How does a nanobody hold a surface that mixes exposed hydrophobic side chains, glycines with no side chain at all, and charges of both signs? Burying nonpolar surface is favorable, but a charge taken out of water needs a partner. This site belongs to a zinc finger CHC2-type domain-containing protein from Gemmatimonadota. Every structure and binding outcome here is computed, not measured.

The target: MIPDDVVDQVAHAADIVAIIGEHVRLKKTGSVYRGPCPFHQGTNANFSVVPGGGYTCFVCGEKGSVFTFVQKRLGLTFVEAVKYVGEKSGIEVVEVQRKREGPDPREPL

The starting nanobody: QVQLQESGGGLEQPGGSLRLSCATSGVTSNFWMLGWYRQAPGKQRELVATFLVEYMPYYADFVEGRFTISRDNAKNTVYLQMNGLRPEDTAVYYCHAERLGSRRGELEEYWGQGTQVTVSS

The two are predicted to dock like this:
Amino acid sequence: MIPDDVVDQVAHAADIVAIIGEHVRLKKTGSVYRGPCPFHQGTNANFSVVPGGGYTCFVCGEKGSVFTFVQKRLGLTFVEAVKYVGEKSGIEVVEVQRKREGPDPREPL
Amino acid sequence: QVQLQESGGGLEQPGGSLRLSCATSGVTSNFWMLGWYRQAPGKQRELVATFLVEYMPYYADFVEGRFTISRDNAKNTVYLQMNGLRPEDTAVYYCHAERLGSRRGELEEYWGQGTQVTVSS
């Protein structure tokens, strides 16, 4: 599992336009970026990506955060998506695996 | 803490006009979406018009130039001017806002209670 504050750090550092732009040809249209929707394979520029926000396609109804995008488009789990976005954002994401285990053999109970 | 309150719905004849208002309160300055959805009986909620960022309007194709979204930042209010009303515009109209949340990178969605628009057939 990834600590919540690390997830929040990655989310706020992420450049959603740059990350999604690796998978969709985006053109700047005022303060947003638009291109063809990668989910329904449209050719019109109905897919919008908003810096500091999310993505949305008003034709097919797909919308979400940068994590939602990479999970759906790249087939990633949430943990994999956070690591992927973290790498793109210059943030090292360390997964903490919490397990119930017996006492360490080298330590007294 | 964010609250959206719609008003201005009602009964109209085909070709008529209505102006919907949505008063916003709370922390409202960082919405990346702010606008209007509608839901007719037995149908899914669908976008009507929204700002993407502060002043970038987007309109659903069915609007066909009949509706205009606007805002007054001094009053924290977003408006939908609906002209050329048709019976198929009959629906509950919801104010909608969205921003990047502060926890787990989730988008925070906010909805008003809705206001009924009825256009006689």

Numbering runs sequentially along each chain, without an antibody scheme. Residues are the nanobody's unless called the target's, and each mutant is built on and compared with the current lead, initially the starting design.

What follows from Y to L at position 58 in CDR2, with G to T at position 101 and S to R at position 102 in CDR3? Predicted affinity is lower. Y58 lies against the target's F58, while the other two only graze the target. Losing an aromatic partner may matter, but the mutant cannot be placed reliably.

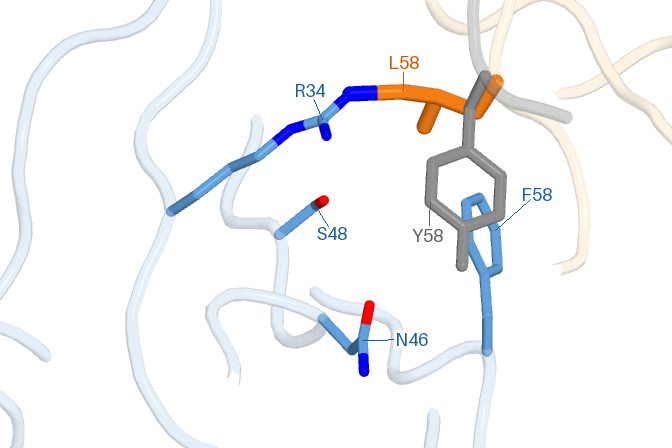
Y to L at position 58 near the target's R34 and F58, with the old side chain gray, the new one orange and target residues blue. Only one of the repeated predictions is pictured each time, with dashes for its possible hydrogen bonds; the description keeps to bonds found in a majority of the models.

What about M to I at position 33 in CDR1, Y to F at position 58, and R to I at position 104 in CDR3? Predicted affinity is much lower, and the binding geometry is uncertain. M33 and Y58 both meet the target's F58, and R104 forms a salt bridge with its D4. Isoleucine cannot supply that charge, one plausible cause.

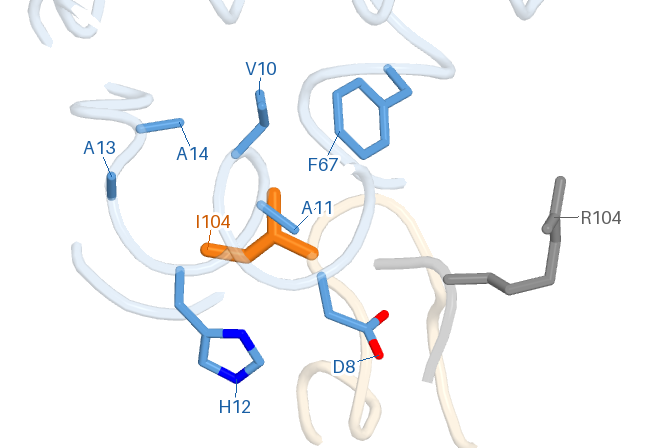
R to I at position 104, overlaid on the earlier pose, near the target's D8, A11 and F67.

Suppose we try Y to D at position 58 and E to D at position 98 in CDR3? Predicted affinity is much higher, and this becomes the current lead. D58 still touches the target's F58 and adds a salt bridge to its R34. The shorter D98 keeps the bridge to the target's K63, which W32 now also contacts. Either mutation could be responsible.

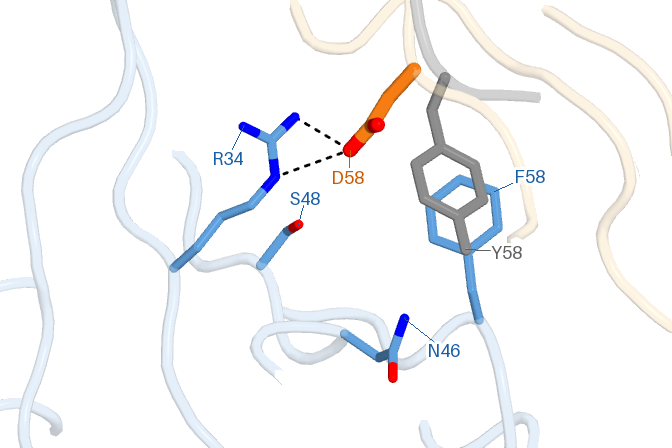
Y to D at position 58, with the target's R34 and F58.

How do W to T at position 32 in CDR1 and H to Y at position 96 in CDR3 fare? They leave predicted affinity far lower. W32 covers the target's V50, its G53 to T56 stretch and K63, where glycines presumably let a flat ring lie close. Threonine reaches only the target's V50 and G53. The target's K63 also loses its hydrogen bond from H96 and its bridge to D98.

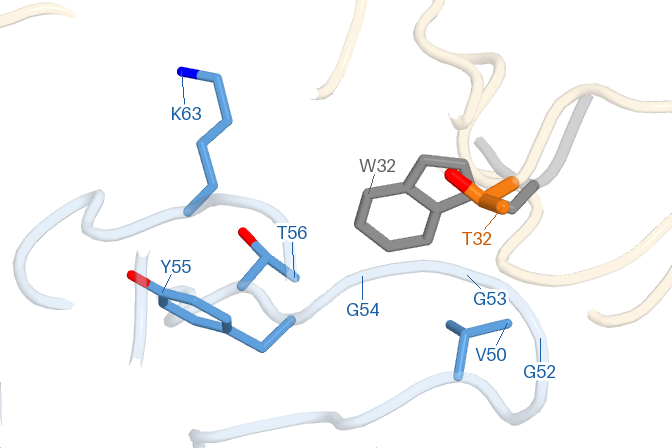
W to T at position 32, with the target's V50, G53, Y55 and T56.

What comes of M to T at position 56 in CDR2 and R to Y at position 103 in CDR3? Predicted affinity ends up lower. Methionine spans the target's T29, G30 and V32, whereas the shorter threonine just brushes its S31. Y103 settles against the target's D4, and R104 loses its bridge there. Either loss may contribute.

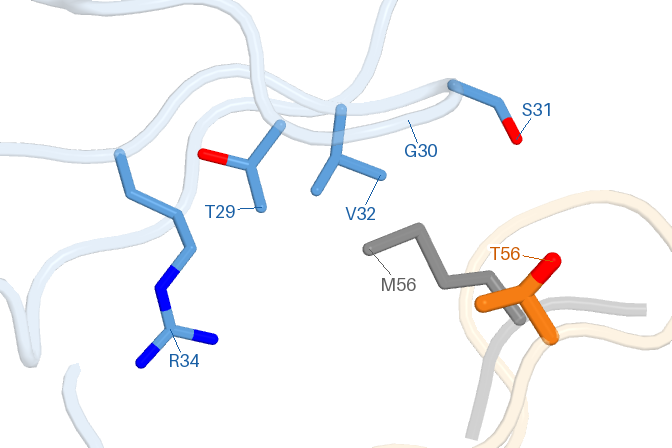
M to T at position 56, with the target's T29, S31 and V32.

And L to H at position 52 in CDR2, with S to P at position 102? Much lower predicted affinity results. L52 touches the target's V32 and V50, but the more polar histidine keeps only the latter, and proline constrains CDR3. The nanobody shifts, gaining polar contacts with the target's R34 and S48, which apparently cannot compensate for W32 leaving the target's V50, Y55 and T56.

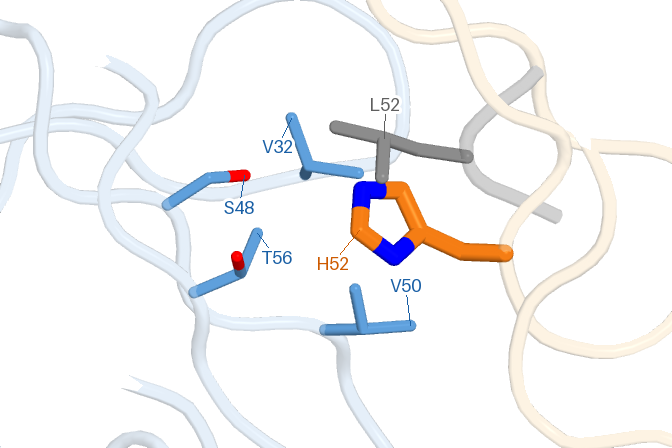
L to H at position 52, with the target's V32 and V50.

What happens with T to Y at position 50 in CDR2, M to V at position 56, and R to K at position 104? Predicted affinity is far lower. Y50 finds no lasting partner, and V56 gives up methionine's contacts. K104 keeps the bridge to the target's D4 but not the backbone hydrogen bond to its D8. W32 also loses much of its footing, so the cause is unresolved.

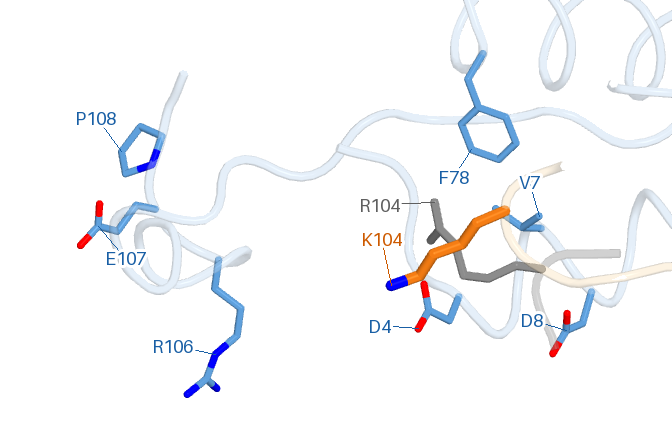
R to K at position 104, with the target's D4, D8 and F78.

What if M to T at position 56 and R to Y at position 103 come with G to S at position 101? Predicted affinity is about unchanged. T56 again skims the target's S31, and Y103 meets its D4. Serine seems to offset the pair's earlier cost, perhaps through loop shape, since it makes no stable contact itself.

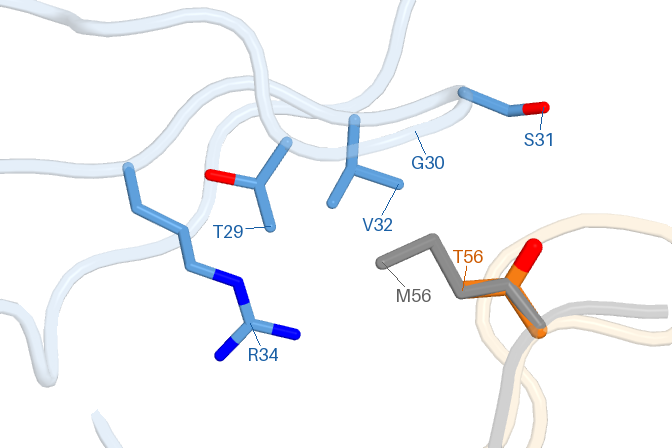
M to T at position 56, beside the target's T29 to V32.

Where do L to V at position 52 and Y to E at position 59, both in CDR2, take us? To much lower predicted affinity. The shorter valine keeps the target's V50 but loses its V32, and L107 leaves the target's S65. Position 59 is marginal either way, and these modest changes do not explain so large a drop.

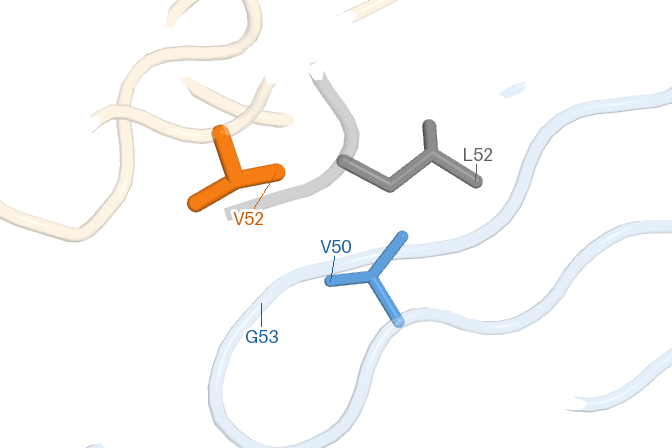
L to V at position 52, with the old binder overlaid on the new pose, near the target's V50 and G53.

How about V to G at position 53 in CDR2, L to I at position 100 in CDR3, and G to S at position 101? Predicted affinity is higher, and all three enter the current lead. Where leucine only grazed the target's G53 and S65, isoleucine rests against them. Positions 53 and 101 make little contact, while G105 and L107 let go of the target's S65 and L52 of its V32. Isoleucine's fit may help, but it is not tested alone.

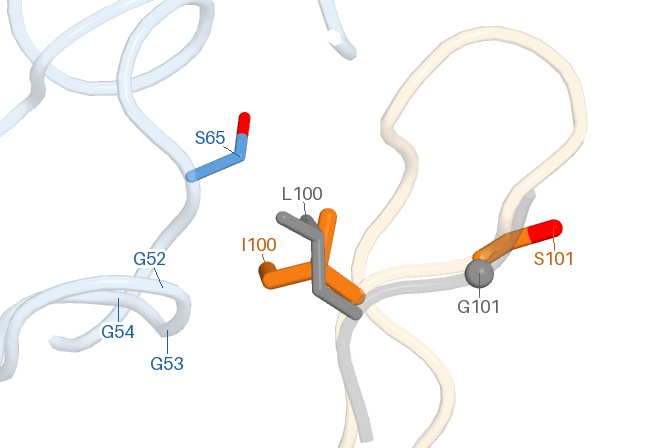
L to I at position 100 and G to S at position 101, with the target's G53 and S65.

On this background, what do M to T at position 56 and R to Y at position 103 do? Predicted affinity stays about level. T56 now hydrogen-bonds to the target's S31 and touches its V32, while Y103 forfeits arginine's bridge to the target's D4. Gains and losses may cancel.

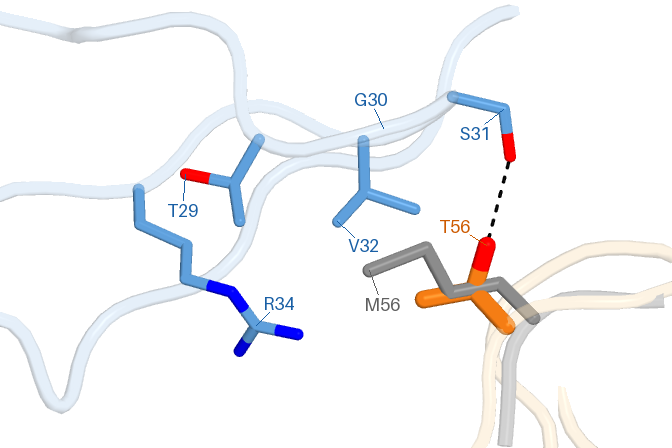
M to T at position 56, with the target's S31 and V32.

What does N to G at position 30 in CDR1 do alongside M to T at position 56 and R to Y at position 103? Again predicted affinity hardly moves. Neither residue at position 30 engages the target, which fits its apparent indifference. T56 behaves as before, and Y103 hydrogen-bonds to the target's D4.

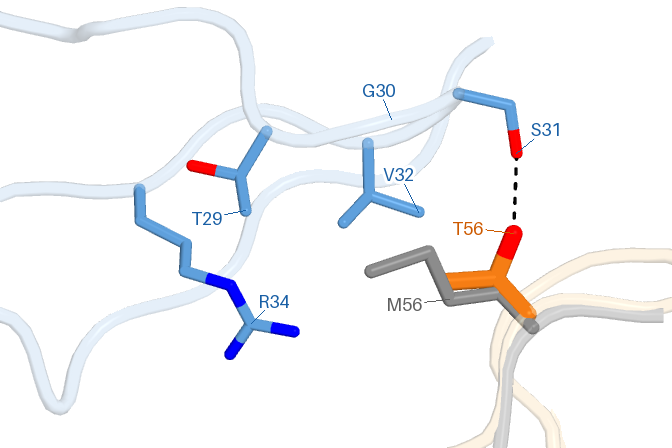
M to T at position 56, near the target's G30, S31 and V32.

What of W to K at position 32 and D to V at position 98? Predicted affinity comes out far lower. Lysine holds none of tryptophan's contacts, and valine touches the target's K63 without balancing its charge. The nanobody shifts, plausibly because both supports are gone.

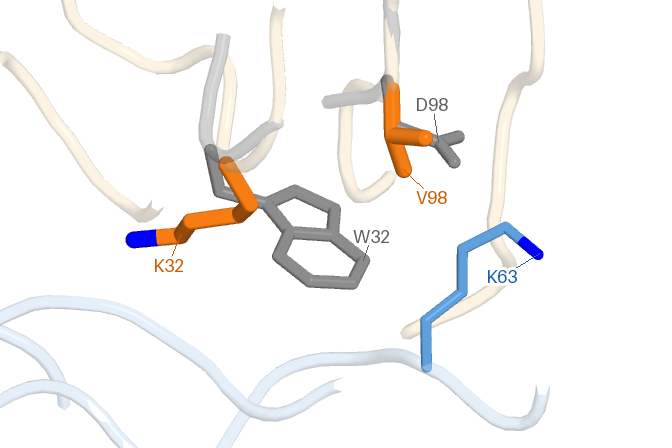
W to K at position 32 and D to V at position 98, with the old binder overlaid on the new pose, near the target's K63.

How does the design take M to N at position 33 and R to N at position 104? Predicted affinity is much lower, with no trustworthy placement. In the current lead, M33 meets the target's T56, and R104 engages its D4, V7, D8 and F78. Short, neutral asparagine probably replaces neither side chain well.

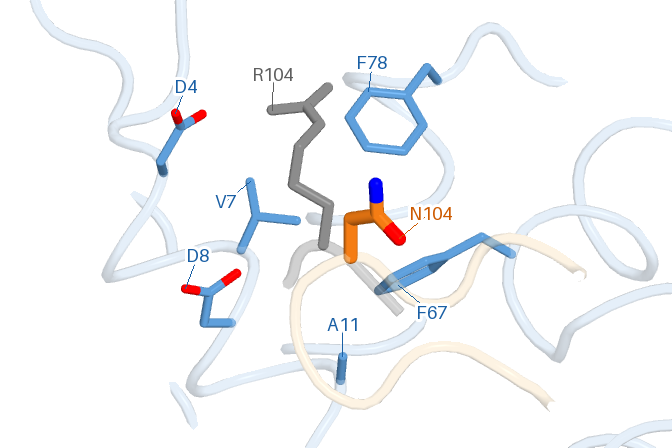
R to N at position 104, overlaid on the earlier pose, with the target's D4, V7 and F78.

And G to E at position 53, R to Y at position 104, and E to Y at position 109 in CDR3? These give far lower predicted affinity and an uncertain pose. The tyrosines remove the charges paired with the target's D4 and K63, and glutamate adds one near its nonpolar V50. Any of these could hurt.

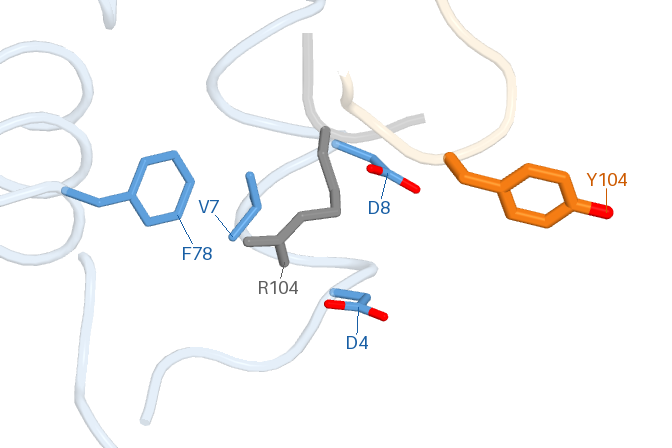
R to Y at position 104, overlaid on the earlier pose, with the target's D4, D8 and F78.

What results from I to H at position 100 and R to L at position 104? Predicted affinity is lower. Histidine keeps the target's G53 but loses its S65. Leucine touches the target's D4 and V7 and retains the backbone bond to its D8, but lacks the salt bridge and the contact with its F78. It seems to replace only part of arginine.

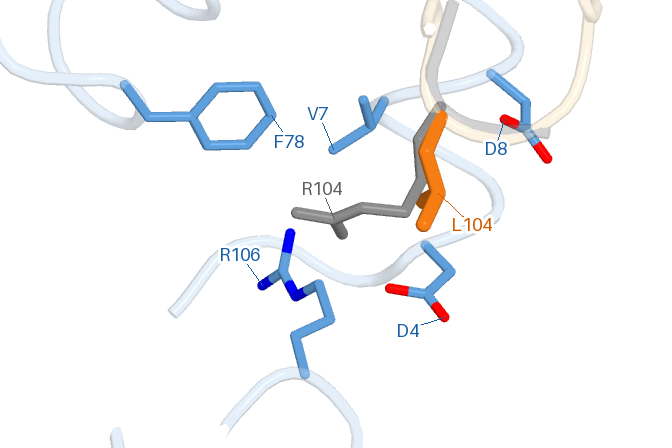
R to L at position 104, with the target's D4, V7 and F78.

What about M to T at position 56 with D to Y at position 58? Predicted affinity is higher, and this mutant becomes the current lead. T56 hydrogen-bonds to the side chain and backbone of the target's S31 and touches its V32. Y58 gives up the bridge to the target's R34 but lies against its F58, which M33 rejoins. That bridge thus seems dispensable, hinting that D98 mattered in the earlier gain.

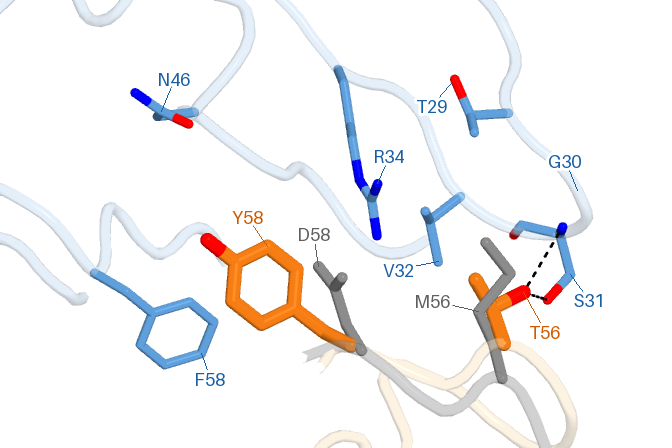
M to T at position 56 and D to Y at position 58, with the target's S31, R34 and F58.

This lead is the best overall, with a confidently modelled interface and much higher predicted affinity than the start. It carries G53, T56, D98, I100 and S101, with tyrosine restored at position 58.

Its sequence: QVQLQESGGGLEQPGGSLRLSCATSGVTSNFWMLGWYRQAPGKQRELVATFLGEYTPYYADFVEGRFTISRDNAKNTVYLQMNGLRPEDTAVYYCHADRISSRRGELEEYWGQGTQVTVSS

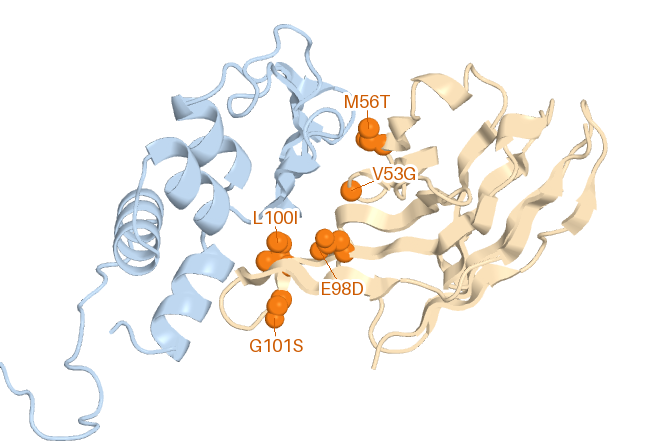
The final complex, with the target pale blue, the binder pale orange and side chains that differ from the start as orange spheres.

So what does this target want? The predictions favor a broad aromatic ring at position 32, over the target's V50 and G53 to T56, and mostly nonpolar surroundings for its F58, supplied by M33, framework L47, T50, L52 and Y58. They favor acids at positions 98 and 109, with H96, around the target's K63, and arginine at position 104, combining charge for the target's D4 with reach to its V7 and F78. A small hydroxyl side chain at position 56 can suit the target's S31, and isoleucine at position 100 fits against its G53 and S65.

The predictions argue against replacing W32, L52 or R104, or removing the acids beside the target's K63. Each such change came with other mutations, so these warnings remain inferences.